Student: Which surface of the target, a phage tail protein from Staphylococcaceae, does this 79-residue minibinder cover?

The target sequence: MIINLETQQIHFDLEHEIPYFQAPEKNRIRLDIDVLNKKQISNIINVIFNNQSKTKCTFLSEYLYPVKFREKTRIGRFFNITNWYEEIHSTDEKYVIATIKNIKNKDLIDYSLYIKKGLVEPFIVFYNQENIFYISNAVIDIISVSKDTLDYIKSEFNDHCASPY

The starting binder: GELTIEEEVALAEEEVKDMSKEELRAAIARYKAEGKPVSKLFGAGALEHASLSRLQFMFMNAIVKARMKAKEEGLPPNQ

Folding the sequences together gives this model.
Amino acid sequence: MIINLETQQIHFDLEHEIPYFQAPEKNRIRLDIDVLNKKQISNIINVIFNNQSKTKCTFLSEYLYPVKFREKTRIGRFFNITNWYEEIHSTDEKYVIATIKNIKNKDLIDYSLYIKKGLVEPFIVFYNQENIFYISNAVIDIISVSKDTLDYIKSEFNDHCASPY
Amino acid sequence: GELTIEEEVALAEEEVKDMSKEELRAAIARYKAEGKPVSKLFGAGALEHASLSRLQFMFMNAIVKARMKAKEEGLPPNQ
Repeated sequence: MIINLETQQIHFDLEHEIPYFQAPEKNRIRLDIDVLNKKQISNIINVIFNNQSKTKCTFLSEYLYPVKFREKTRIGRFFNITNWYEEIHSTDEKYVIATIKNIKNKDLIDYSLYIKKGLVEPFIVFYNQENIFYISNAVIDIISVSKDTLDYIKSEFNDHCASPY
Repeated sequence: GELTIEEEVALAEEEVKDMSKEELRAAIARYKAEGKPVSKLFGAGALEHASLSRLQFMFMNAIVKARMKAKEEGLPPNQ
């Protein structure tokens, strides 16, 4: 699965590193999720995703081969999944990647807090044409082609930058 | 005798069921260092925060993939 950020291509699949490590240092920020509160997470999301009709979500839906594994993601509890579409990836392993369009910021904020609490561990990314928001129970990674977005987040969250994992 | 995929998964499950998180992280790191196939699903830093079930899945999957690769190349298991 390829995410296009203007001229940059970021892969979201099991053959590549997570998005943070694919981006140039000048275009990426890693934040420690443990030290961020709801207000700070909301602020980041609202700055990054200012046109919600263009926000997409892509995630690992199911791992099929060689070991069957399905993550408890709770995606349908938070997002409208009636029109999602799937890609089957089949190399030496087989898995399903799903994509949902038109992600609302409020729902992403609520889901981010669910991840922060450790209630789910999805392999998931949110993005538009300029920005990628990767979230796990350890980090929030931001990739952006917008210098203004990166400068704002760096200035506001300088004390929350995590060491790379 | 050659084992089926289902039998290999069952053996891998038995191997990982009693491993601690620390043991699983070390085993995954060892597999990476040996050049054995480990999924890049969870970048190296993510292992510290991964749940036990996720670590078990990762190592089970790596064991089975390594054994499949060894069979494909005509090598003994654990190559």

Tutor: A patch of loops and strands. The binder's helix 4 lies across the target's Tyr63, Pro66, Val67 and Phe69, while its loops reach Leu14, Leu60 and Phe123. Acidic target residues border the patch. All structures and binding effects here are computed, not measured in a laboratory.

Student: What about methionine in place of the binder's Ser53, a helix 4 residue that grazes the target's Phe69?

Tutor: The candidate ranks about the same. Methionine packs against Phe69, but a salt bridge to the target's Asp92 disappears, perhaps offsetting that. The starting binder remains the working design, our basis for comparison.

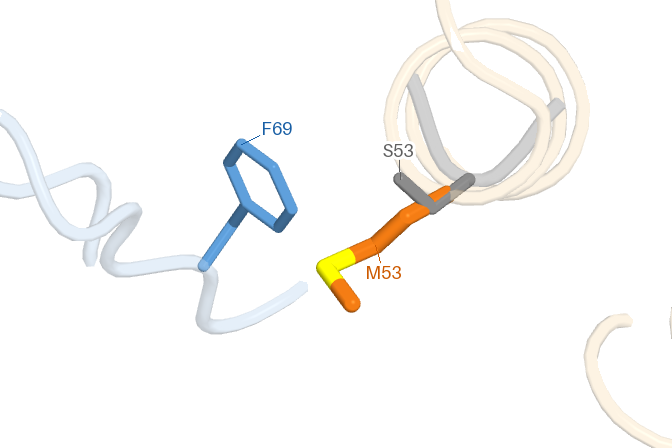
Methionine in place of Ser53 beside Phe69, with old side chains gray, new ones orange and target residues blue. Throughout, dashed lines are the polar contacts of just the one model drawn; the text follows the consensus of the predictions, so the two can differ.

Student: Suppose methionine replaces Ile5, in helix 1 near the target's Tyr65 and Pro66, and tyrosine replaces Phe57, which lies against Tyr63, Val67 and Phe69.

Tutor: The modelled interaction gets weaker. Both keep their neighbors, but the binder's Asn61 leaves Tyr63 for Glu93. The added hydroxyl may disturb that region, though neither substitution is isolated.

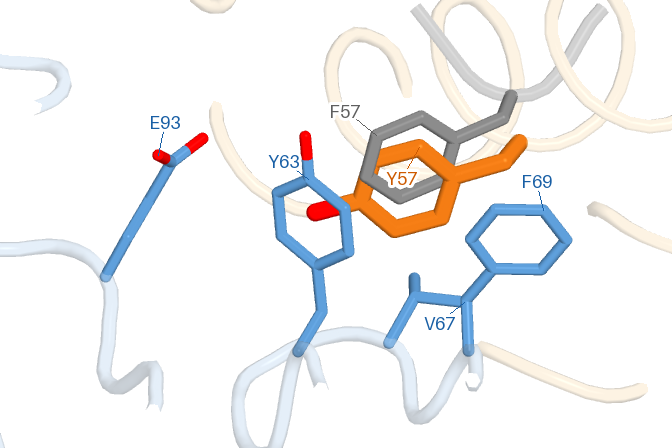
Tyrosine in place of Phe57, with the target's Tyr63, Val67, Phe69 and Glu93.

Student: In helix 4, Met60 touches the target's Val67, and Lys65 touches Pro66 and pairs with Asp92 and Glu93. What if they become isoleucine and leucine, respectively?

Tutor: The ranking hardly moves. Isoleucine still meets Val67, and leucine rests on Pro66 and Glu93, so the salt bridges seem dispensable in this combination.

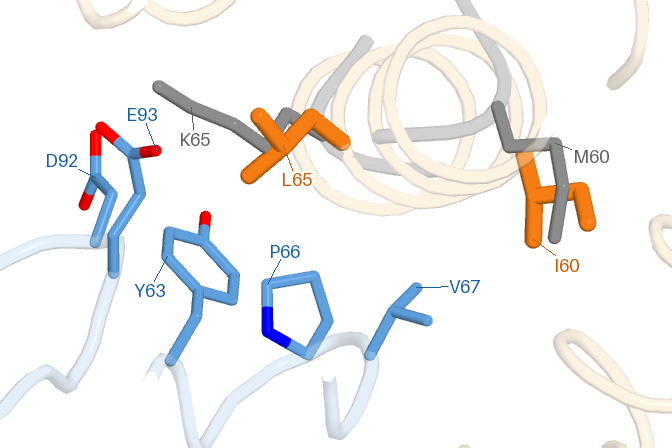
Leucine in place of Lys65 and isoleucine in place of Met60, with the target's Pro66, Val67, Asp92 and Glu93.

Student: And glutamate in place of Leu41, a loop residue nestled against the target's Leu14, Leu60 and Phe123?

Tutor: It ranks better and becomes the working design. Glutamate only brushes Ile18, but the binder shifts, bringing its Arg54 against Phe69 and its Asn61 into a hydrogen bond with Glu93. The repositioning may be responsible; glutamate's own contacts don't explain the gain.

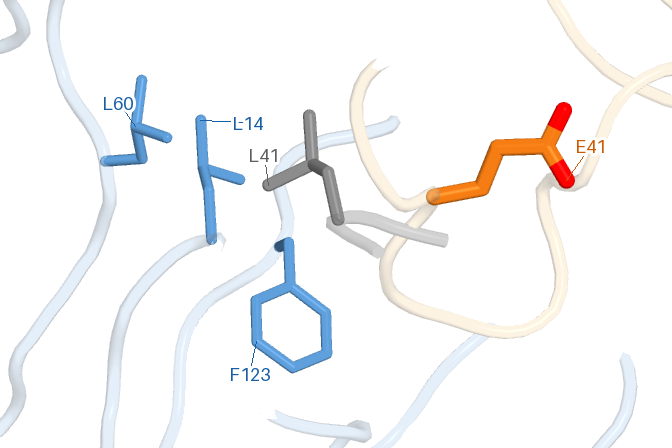
Glutamate in place of Leu41, with the target's Leu14, Leu60 and Phe123.

Student: Ile5 now leans on the target's Tyr65. How does valine do there?

Tutor: Predicted binding is essentially unchanged. Valine reaches Tyr65 and Pro66, so a smaller hydrophobic group apparently suffices. Isoleucine stays.

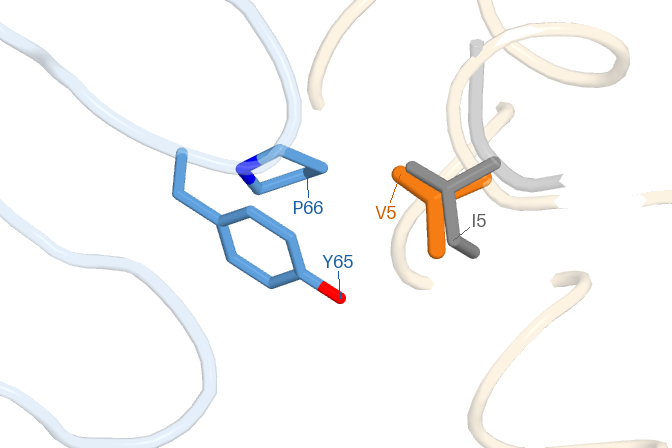
Valine in place of Ile5, with the target's Tyr65 and Pro66.

Student: In helix 4, Arg54 contacts the target's Phe69 and pairs with Glu71, while Met68 covers Tyr65 and Pro66. What about phenylalanine in place of Arg54, with leucine in place of Met68?

Tutor: This candidate is predicted to bind more tightly, and both substitutions carry forward. Phe54 packs against Tyr63 and Phe69, Leu68 keeps Tyr65, and the binder's Ser51 now hydrogen-bonds to Glu71. A ring plausibly suits those aromatic neighbors, but the credit cannot be divided.

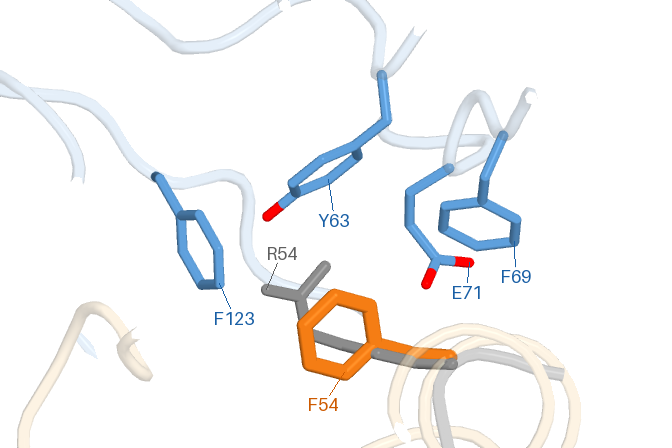
Phenylalanine in place of Arg54, with the target's Tyr63, Phe69, Glu71 and Phe123.

Student: Loop residue Lys40 runs along the target's Leu14, Glu15 and His16 and forms a salt bridge with Glu17. What does leucine do there?

Tutor: The predicted effect is strongly negative. The binder shifts, and leucine retains only Leu14. This acidic stretch probably favors lysine's reach and positive charge.

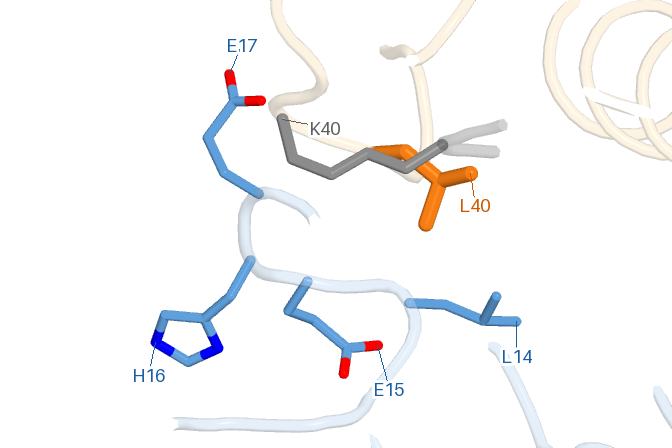
Leucine in place of Lys40, with the target's Leu14, Glu15, His16 and Glu17.

Student: Consider tyrosine in place of loop residue His49, which skims the target's Asn137, with leucine in place of Phe54, against Tyr63 and Phe69.

Tutor: It ranks far worse. In a shifted pose, Tyr49 touches Ile18, Pro19, Phe123 and Tyr134 and hydrogen-bonds to Asp141, while Leu54 meets Leu60, Phe69 and Phe123. However, the binder's Lys40 and Phe42 lose contacts, and its Glu41 nears the like-charged Glu15. The rearrangement seems to cost more than it brings.

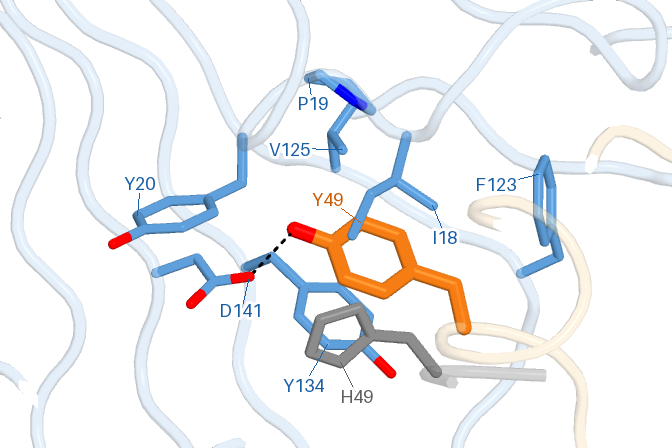
Tyrosine in place of His49, with the old binder laid onto the new pose, near the target's Ile18, Pro19, Phe123, Tyr134 and Asp141.

Student: Gly43, in a loop, lightly touches the target's Ile18 and Tyr134. What if it becomes tryptophan while His49, beside Asn137, becomes leucine?

Tutor: Expect a much weaker binder. No reliable placement emerges, so there are no contacts to interpret. Tryptophan may crowd a spot that suits glycine, or losing histidine may matter.

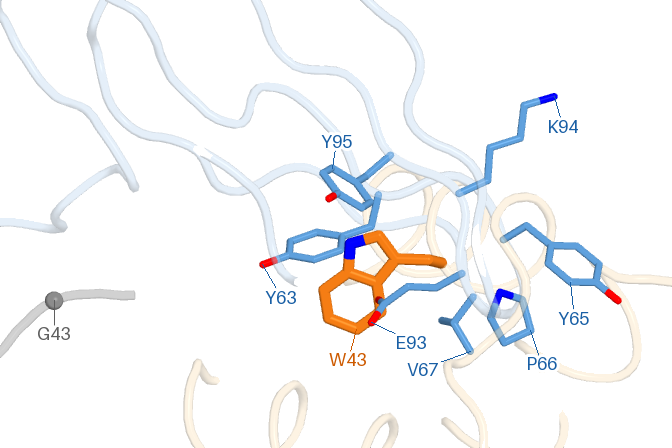
Tryptophan in place of Gly43, laid onto the earlier pose, with the target's Tyr63, Tyr65, Pro66 and Val67.

Student: How about histidine in place of Phe57, against the target's Tyr63, Val67 and Phe69, plus alanine in place of Lys65, against Pro66, Asp92 and Glu93?

Tutor: The modelled interaction gets much weaker, and the binder's position is uncertain. A polar ring may suit that hydrophobic surface poorly, and alanine gives up both reach and charge; either could contribute.

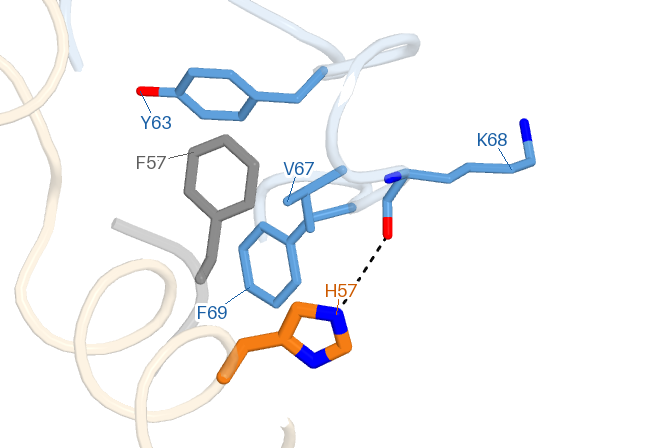
Histidine in place of Phe57, with the target's Tyr63, Val67 and Phe69.

Student: Loop residue Ser39 hydrogen-bonds to the target's Glu93. What happens with aspartate?

Tutor: The predicted effect is neutral. Aspartate sits near Glu93's like charge, but the binder's Phe42 gains a backbone hydrogen bond to Tyr134, which may compensate. Serine stays.

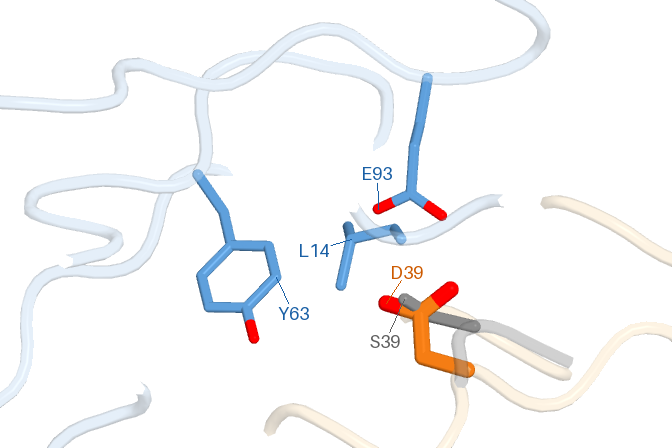
Aspartate in place of Ser39, with the target's Leu14, Tyr63 and Glu93.

Student: And tyrosine in place of Ala44, in helix 3, just within reach of the target's Arg30, Ser136, Ala138 and Val139?

Tutor: It ranks level with the working design and is not kept. The ring settles on Arg30, Ala138 and Val139, so extra contact at this edge appears to add little.

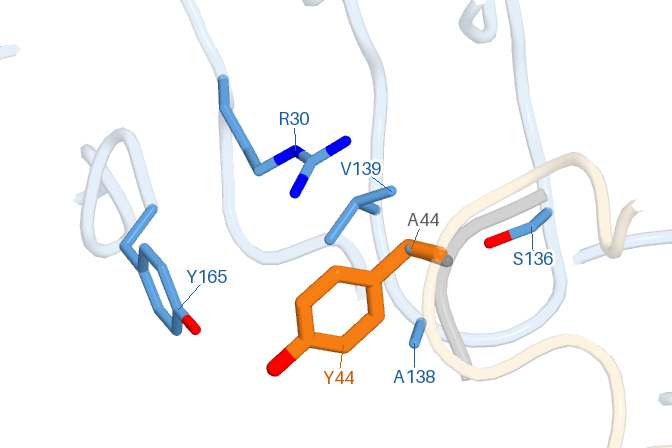
Tyrosine in place of Ala44, with the target's Arg30, Ser136, Ala138 and Val139.

Student: What about phenylalanine in place of Glu41, which only brushes the target's Ile18?

Tutor: The modelled interaction gets stronger, making this the working design. The ring packs among Phe12, Leu14, Ile18, Leu60 and Phe123. New hydrogen bonds join the backbone of Phe41 to that of His16, and the binder's Ser39 and Lys40 to Leu14's backbone. Since leucine ranked below glutamate, hydrophobicity alone seems insufficient; filling the pocket while pairing the backbones probably matters.

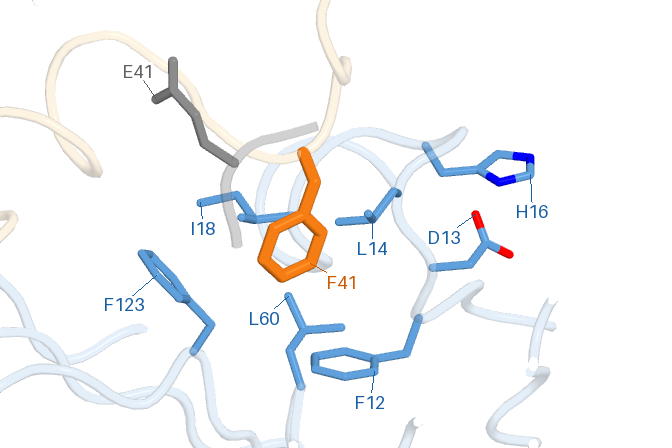
Phenylalanine in place of Glu41, with the old binder laid onto the new pose, among the target's Phe12, Leu14, His16, Ile18, Leu60 and Phe123.

Student: Loop residue Phe42 contacts the target's Leu14, Leu60, Tyr63 and Phe123, and Phe54 contacts Tyr63, Phe69 and Phe123. What if they become valine and tyrosine, respectively?

Tutor: The candidate is predicted to bind more weakly. Valine reaches only Ile18 and Phe123, and Tyr54 hydrogen-bonds to Tyr63 but leaves Phe123. The bonds to Leu14's backbone vanish too, suggesting that together the substitutions loosen the loop.

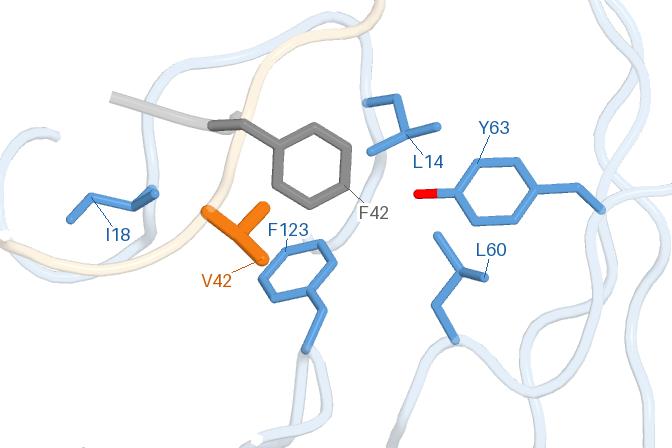
Valine in place of Phe42, with the target's Leu14, Ile18, Leu60, Tyr63 and Phe123.

Student: His49 now rests on the target's Asn137, and Ser53 touches Phe69 and hydrogen-bonds to Glu71. What about serine in place of His49 and isoleucine in place of Ser53?

Tutor: It ranks far worse, with no dependable pose. Isoleucine cannot make that side-chain hydrogen bond, though methionine was tolerated before the bond existed. Every candidate lacking His49 has fared badly, but each carries another substitution, so the cause stays open.

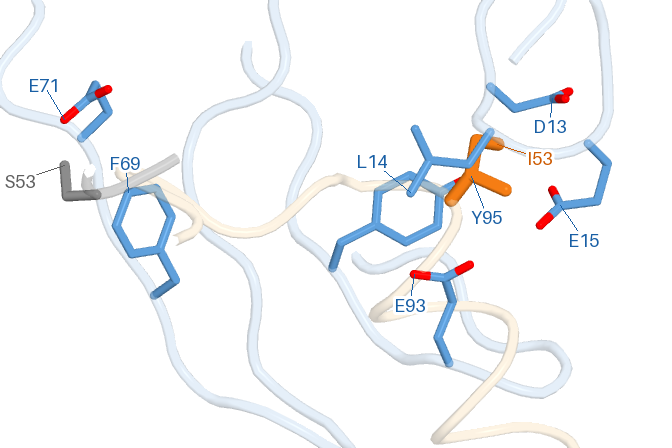
Isoleucine in place of Ser53, laid onto the earlier pose, with the target's Phe69 and Glu71.

Student: And threonine in place of Ile5, on the target's Tyr65, with tyrosine in place of Phe54, against Tyr63, Phe69 and Phe123?

Tutor: The predicted effect is negative. Both keep those neighbors and Tyr54 again hydrogen-bonds to Tyr63, but the binder's Phe41 loses Ile18, and its Ser39 loses Leu14's backbone. Both candidates with Tyr54 rank worse, which casts suspicion on the hydroxyl without isolating it.

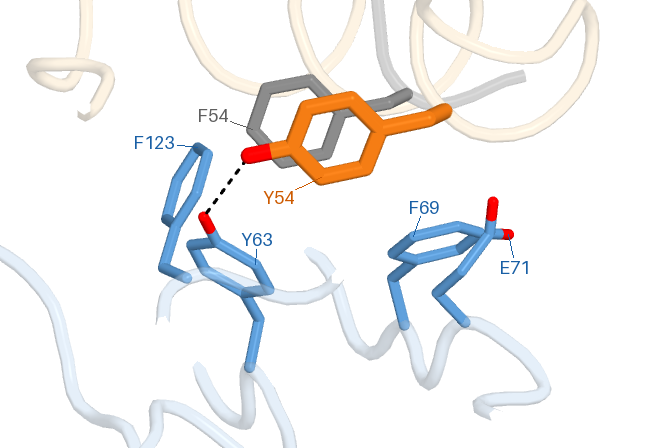
Tyrosine in place of Phe54, with the target's Tyr63, Phe69, Glu71 and Phe123.

Student: Which design comes out best overall?

Tutor: The one with phenylalanine in place of both Leu41 and Arg54, and leucine in place of Met68. It ranks far better than the start, and its interface is predicted with confidence.

Its sequence: GELTIEEEVALAEEEVKDMSKEELRAAIARYKAEGKPVSKFFGAGALEHASLSFLQFMFMNAIVKARLKAKEEGLPPNQ

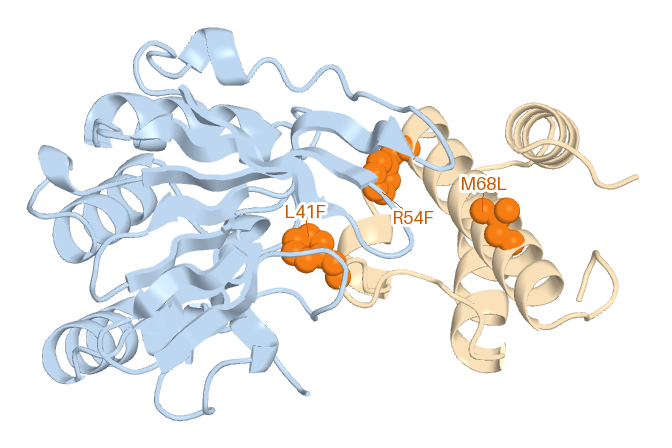
The final complex, with the target pale blue, the binder pale orange and side chains that differ from the start as orange spheres.

Student: So what does this target want from a binder?

Tutor: The predictions favor phenylalanine at binder position 41, filling the target's pocket around Leu14, Leu60 and Phe123 while the loop pairs with its backbone. They also favor lysine at 40, beside the acidic loop. On evidence from paired substitutions, they prefer phenylalanines at 42, 54 and 57, covering the target's Tyr63 and its hydrophobic neighbors, and support keeping Gly43, His49 and Ser53. Binder positions 5, 39, 44, 60 and 65 tolerate some change. What they disfavor is leucine at 40 and combinations that shrink those phenylalanines, make them more polar or put bulk at 43.